Client: The target is a quercetin dioxygenase-like cupin family protein from Bacteroidota, possibly a single domain of it: MKQSKEFLLHKEIAVETVGNGVTRQIFGYNSQILLAKITFEKGSIGDVHQHPHVQTSYIESGKFEVMINNSKQILEKGDGFFVPGDTDHGVVCLEAGVIIDTFTPAREDFLK

The starting nanobody, numbered sequentially like the target, is: DVQLVESGGGLVQPGGSLRLSCAASGRTSRIWIMGWFRQAPGKAREFVVAILKSGITFDAVSLEGRFTISRDNAKNTVYLQINSLRPEDTAVYYCASQGRGGYGSIDSEEAYDYWGQGTLVTVSS

Predicted starting complex, target first:
Amino acid sequence: MKQSKEFLLHKEIAVETVGNGVTRQIFGYNSQILLAKITFEKGSIGDVHQHPHVQTSYIESGKFEVMINNSKQILEKGDGFFVPGDTDHGVVCLEAGVIIDTFTPAREDFLK
Amino acid sequence: DVQLVESGGGLVQPGGSLRLSCAASGRTSRIWIMGWFRQAPGKAREFVVAILKSGITFDAVSLEGRFTISRDNAKNTVYLQINSLRPEDTAVYYCASQGRGGYGSIDSEEAYDYWGQGTLVTVSS
């Protein structure tokens, strides 16, 4: 697996549509870690799923209902959430915004 | 698995009201989003309304608030109150619940993996 550039300018990073009303930009990464910027329109969903990667996430803007296992919380700008490996989680965008996701190890499925 | 069963459809006159029900069974602890869609004869299935486990709702703008969803978490049941019924509301109404995977939109049918059999609402003079 290759690694990203050291400096990542958002205007130079490809914007990938990953679902209706959801785009993704892959920022910094190597085999050990990956950071992604996920942009959501109101009503868009990151559906409930799980992955072996440990994830930490930060709400850069907007408002989201976040579910982790059977617990849920409404989060807004400045809030964050943590997902252990193999843990069900999902988001619903309540007000258009951005979530910053970081994974360890890297989400190799994002780089294909 | 989740099973969804709608009820409460029938024949009504314009201006009338109906209350539809959707009872969920099976692995209901996984149900987070419940929604209603409808399909008029010869038309594509369209979004009506959805409700989150928290009670937050999303409504189709074109329906202008005539459709109100509510949820009884103890009974694993959602309700759709339809008011001021019009002939164009004639459709089969489907209850749906979100599945697992991917990204999507709450108003798009591809975000939902579990579907009921549907209940017919007919609005006629």

Consultant: All structures and outcomes here come from computation, and no affinity is measured.

Client: What does G101Q do in the binder's CDR3?

Consultant: G101 makes a backbone-to-backbone hydrogen bond with target V48. The substitution is predicted to be harmless. Q101 bonds to target D47 instead, while binder S108 loses its bond to target N20. With no net gain, the starting design stays the parent, our basis for comparison.

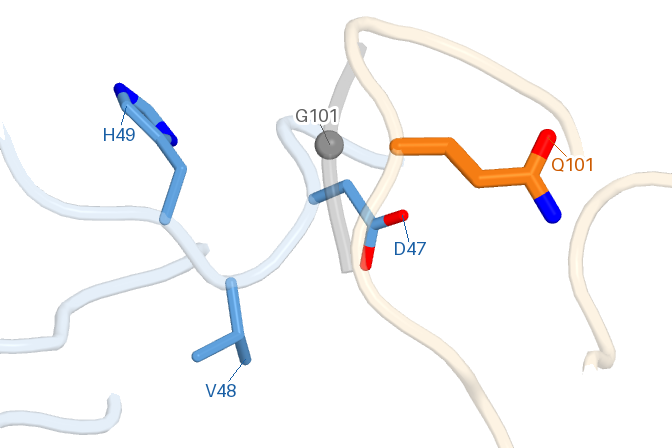
G101Q beside target D47, V48 and H49, with the old side chain gray, the new one orange and target residues blue. Only one of the repeated predictions is pictured each time, with dashes for its possible hydrogen bonds; the description keeps to bonds found in a majority of the models.

Client: And F58Q, in CDR2?

Consultant: F58 rests against target K42, G43, V92 and L94. Replacing it is predicted to be very harmful. Glutamine only grazes G43, probably because a smaller, polar side chain cannot cover this largely nonpolar patch as the ring does.

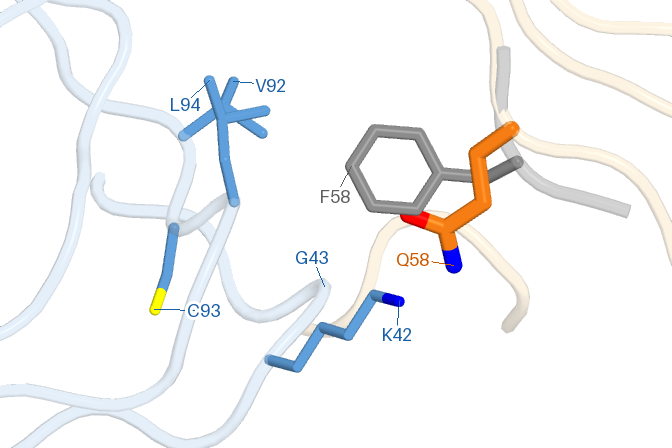
F58Q with target K42, G43, V92, C93 and L94.

Client: What about G102R?

Consultant: G102 pairs its backbone with that of target D47. Arginine is predicted to be harmless, though not worth keeping. The backbone bond persists, and the positive side chain forms no salt bridge with D47, so it seems to add little.

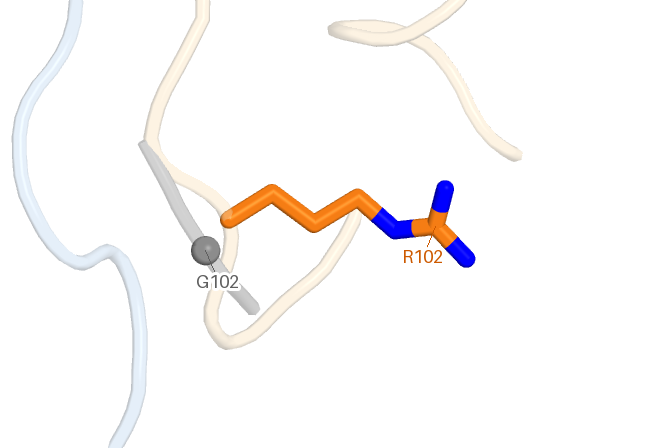
G102R, with no target residue near enough to draw.

Client: And G102T at the same position?

Consultant: Again the glycine offers only its backbone bond to target D47. This variant is predicted to be helpful and becomes the parent. T102 keeps that bond and adds another backbone-mediated one to D47, although binder Y103 leaves target F40. Threonine may steady the loop in a shape suited to this pairing.

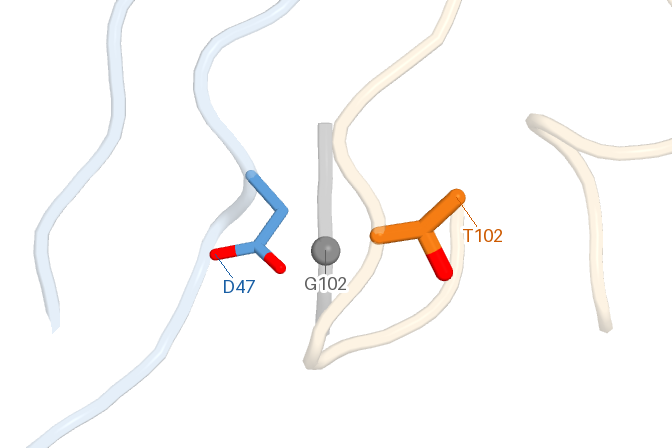
G102T beside target D47.

Client: What happens with Y103E?

Consultant: In the parent, Y103 lies against target V18, V22 and G46. Glutamate is predicted to be harmful. It gives up those contacts and sits near target D47, so lost hydrophobic packing and repulsion between negative charges probably both contribute.

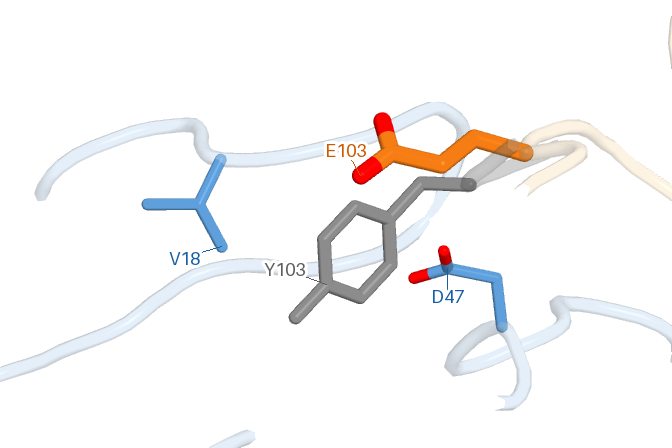
Y103E with target V18 and D47, the old binder overlaid on the new pose.

Client: How does I106Y fare?

Consultant: I106 touches target G43 and I45 and shares a backbone hydrogen bond with G43. The prediction for tyrosine is very harmful. The bond survives, but the I45 contact goes, and CDR2 loses contacts with target K42, K72 and I74. The larger ring may shift the binder's seating.

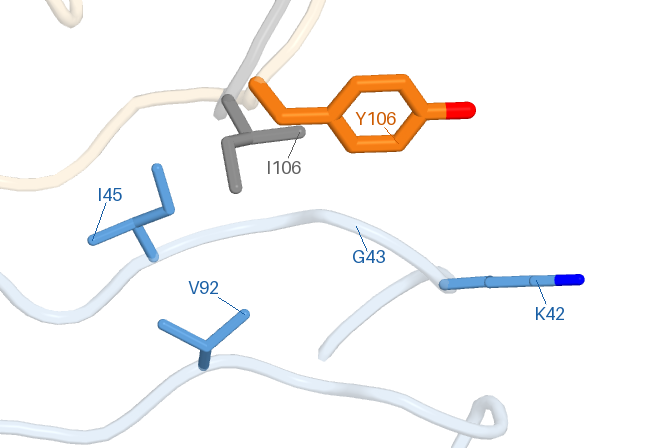
I106Y among target K42, G43, I45 and V92.

Client: What about S54Y, in CDR2?

Consultant: S54 hydrogen-bonds to target E65 and touches target K72. This substitution is predicted to be harmful. Tyrosine still meets K72 but loses the E65 bond, plausibly because its hydroxyl sits too far from the backbone to stand in for serine's.

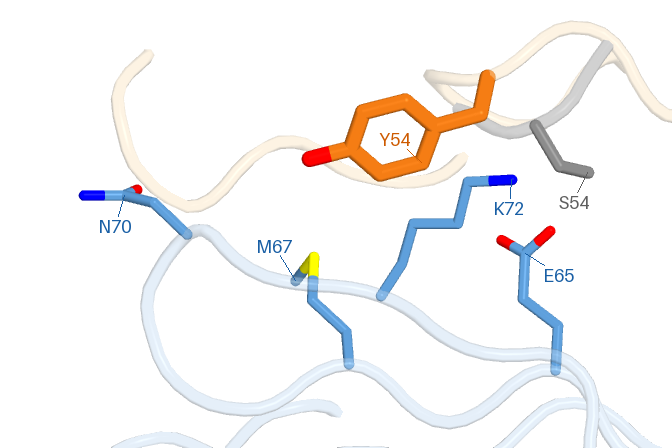
S54Y with target E65, M67, N70 and K72.

Client: And S29V, in CDR1?

Consultant: S29 only brushes target M67 and N70. Valine is predicted to be harmful there. It still grazes N70, and so small a contact change does not explain the outcome.

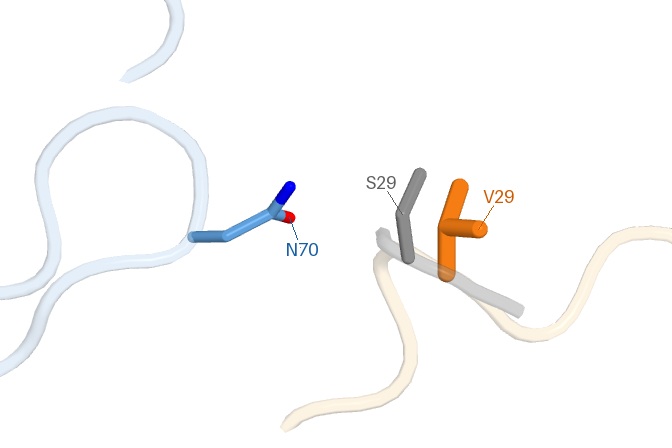
S29V near target N70.

Client: Suppose L52V and S54T come together?

Consultant: L52 sits against target E65 and V92, while S54 bonds to E65 and touches target K72. Together they are predicted to be very harmful. T54 keeps serine's contacts, but V52 reaches only V92, and binder W32 loses its hydrogen bond and packing with E65. Shortening the leucine may loosen this cluster, though neither substitution can be blamed separately.

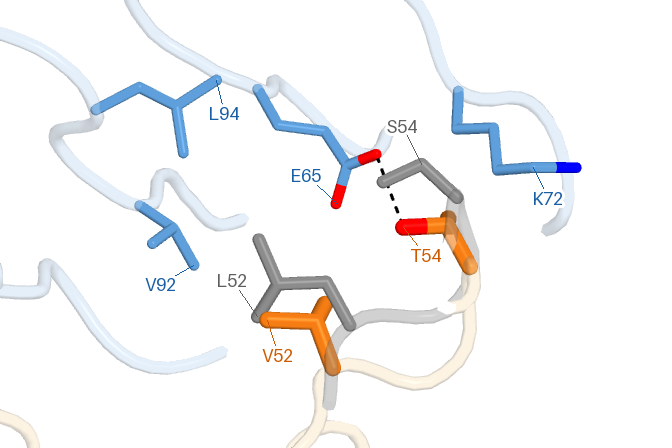
L52V and S54T with target E65, K72, V92 and L94.

Client: What about G104S with D113E?

Consultant: G104 pairs backbones with target I45, and D113 has no consistent target contact. The pair is predicted to be helpful, so both join G102T in the parent. S104 preserves the backbone bond, E113 likewise has no stable contact, and binder Y103 regains target F40. A better-settled CDR3 could be the reason, but the credit cannot be divided.

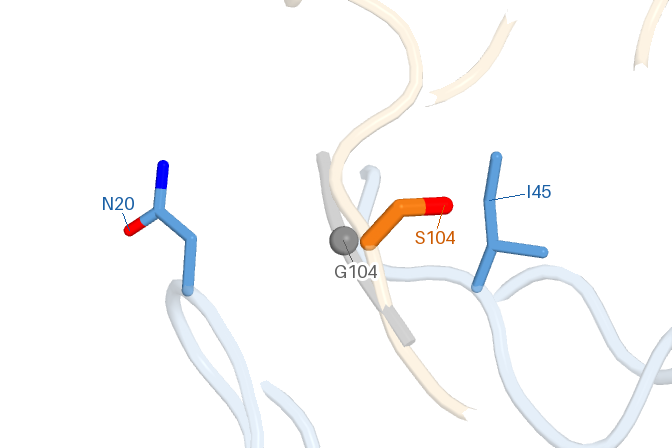
G104S with target N20 and I45.

Client: What does S54E do?

Consultant: The serine bonds to target E65 and lies against target K72. Glutamate is predicted to be very harmful, and the variant has no reliable modelled pose. Exchanging a small hydrogen-bond donor for a negative charge beside E65 is a likely cause.

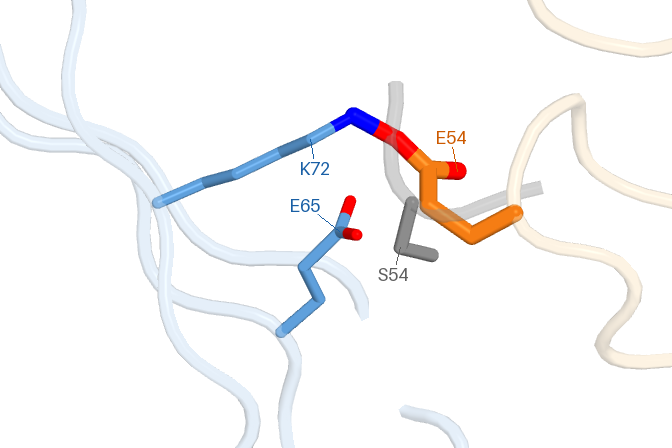
S54E with target E65 and K72.

Client: And its neighbour, with K53W?

Consultant: K53 touches target M67 and K72. Tryptophan is predicted to be helpful and is carried into the parent. W53 lies against K72, which binder W32 now also reaches, while binder I56 leaves target I74. An aromatic ring may suit the target lysine better than another positive charge does.

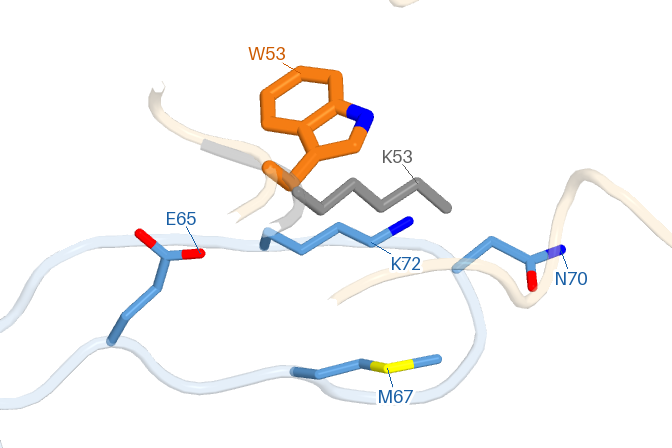
K53W with target E65, M67, N70 and K72.

Client: How about L52Q with T102V?

Consultant: L52 contacts target E65 and V92, and T102 hydrogen-bonds to target D47. This combination is predicted to be very harmful, leaving no trustworthy pose. Glutamine brings polarity to a nonpolar contact and valine removes a hydroxyl. Either could matter, and this variant cannot separate them.

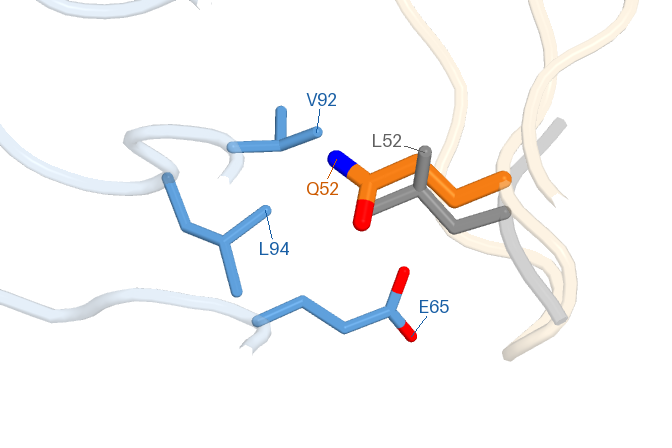
L52Q with target E65, V92 and L94.

Client: What happens with I33R, in CDR1?

Consultant: I33 rests on target V92. The variant is predicted to be harmful. Arginine leaves V92, touches target I45 and forms a salt bridge with target D47, while binder T102 and S104 each lose a hydrogen bond to D47. The bridge seems to compete with CDR3 for the same partner.

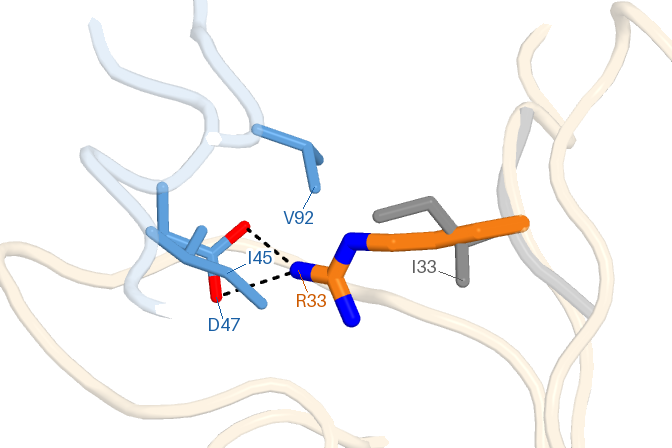
I33R with target I45, D47 and V92.

Client: And R30H?

Consultant: R30 makes only glancing contact with target M67 and N70. Histidine is predicted to be harmless, and the parent stays as it is. H30 skims the same residues, suggesting that little depends on this arginine.

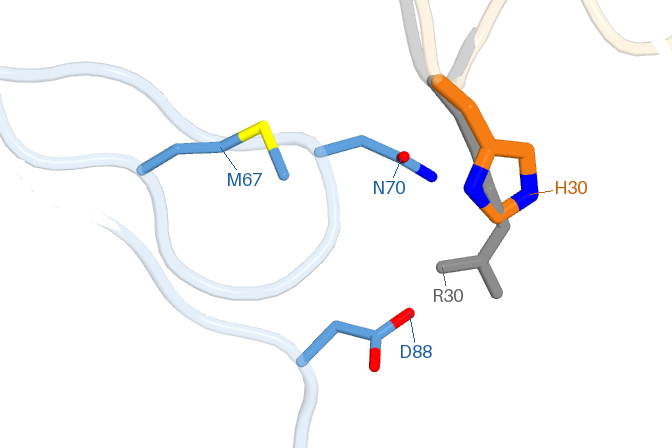
R30H near target M67, N70 and D88.

Client: What does L52G do?

Consultant: It removes the side chain lying against target E65 and V92, which is predicted to be very harmful. Glycine scarcely reaches E65 and loses V92. Binder S54 gains a backbone bond to E65, apparently too little to offset the missing packing.

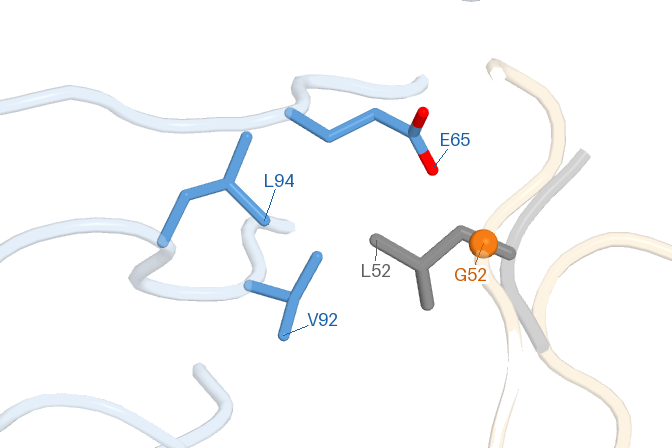
L52G with target E65, V92 and L94.

Client: What about Y103H?

Consultant: Y103 now covers target V18, V22, F40 and G46. The histidine variant is predicted to be harmful. H103 adds target G19 and D47 but loses F40, and binder T102 and S104 each give up a bond to D47. As with glutamate, a less hydrophobic side chain seems to anchor the loop less well.

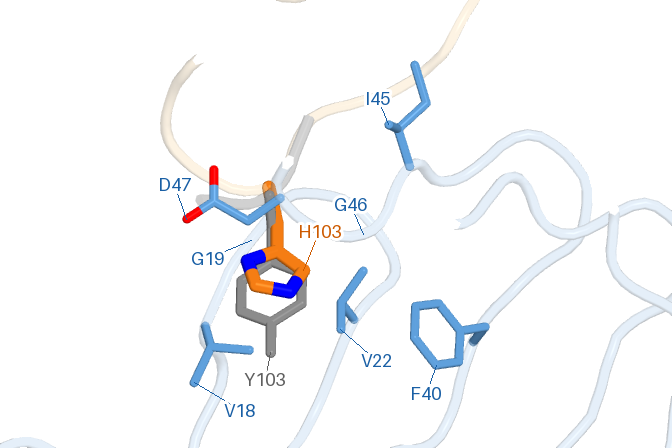
Y103H with target V18, G19, V22, F40, I45, G46 and D47.

Client: And L52W?

Consultant: The parent's leucine meets target E65 and V92. Tryptophan is predicted to be very harmful. It keeps both and adds target L94, but binder W32 loses its bond to E65, and binder F58 leaves target K42 and G43. The extra bulk probably displaces these neighbours.

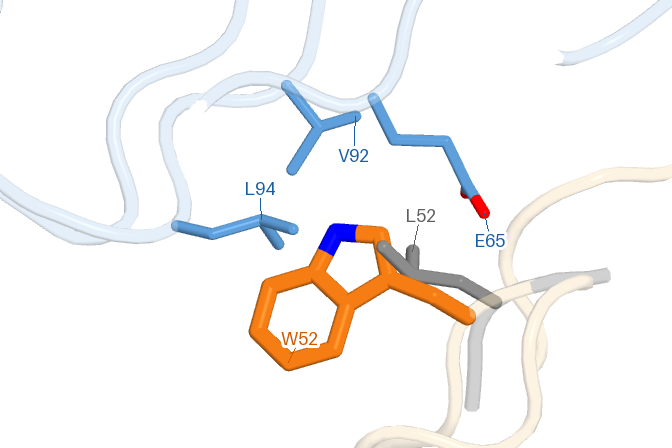
L52W with target E65, V92 and L94.

Client: What about L52R?

Consultant: This replaces the same leucine, against target E65 and V92. It too is predicted to be very harmful, and no dependable pose emerges. Although E65 offers an opposite charge, a long, charged side chain probably fits poorly in a space that suits leucine.

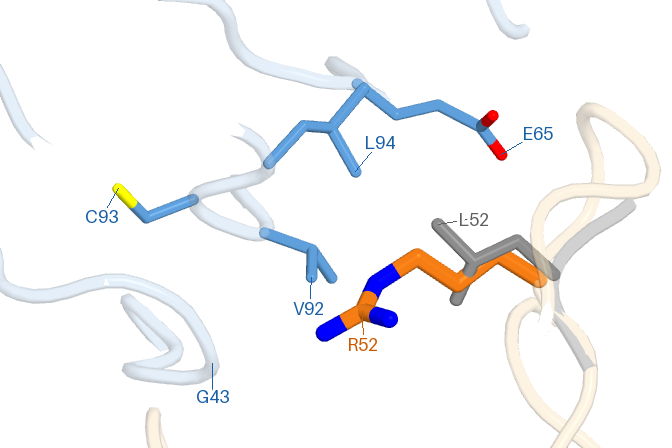
L52R overlaid on the parent's pose, with target G43, E65, V92, C93 and L94.

Client: Which design comes out best overall?

Consultant: The one carrying K53W, G102T, G104S and D113E. It has a confidently modelled interface and is predicted to be far better than the start: DVQLVESGGGLVQPGGSLRLSCAASGRTSRIWIMGWFRQAPGKAREFVVAILWSGITFDAVSLEGRFTISRDNAKNTVYLQINSLRPEDTAVYYCASQGRGTYSSIDSEEAYEYWGQGTLVTVSS

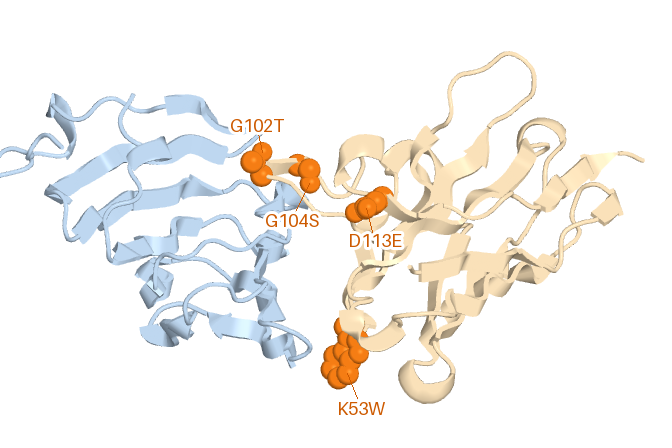
The final complex, with the target pale blue, the binder pale orange and side chains that differ from the start as orange spheres.

Client: So what does this target want from a binder?

Consultant: The predictions favor a CDR3 that pairs its backbone with target G43, I45, D47 and V48. Binder T102 and S104, both small and polar, hydrogen-bond to D47 in the final model. Alongside them, position 103 favors a large aromatic side chain over target V18, V22 and F40, and position 106 an aliphatic one against target I45.

They also favor hydrophobic cover around target V92, supplied by binder W32, I33, L52 and F58. Position 52 looks especially selective, since every variant replacing its leucine is predicted to be very harmful. Target E65 suits hydrogen-bond donors, here binder W32 and the small S54, while target K72 suits an aromatic neighbour at binder position 53.

The predictions argue against acids at binder positions 54 and 103, extra bulk at 52, 54 or 106, and trading hydrophobic packing for polar groups at 33 or 58. Even a new salt bridge or a wider contact can be a poor bargain when neighbouring interactions are lost.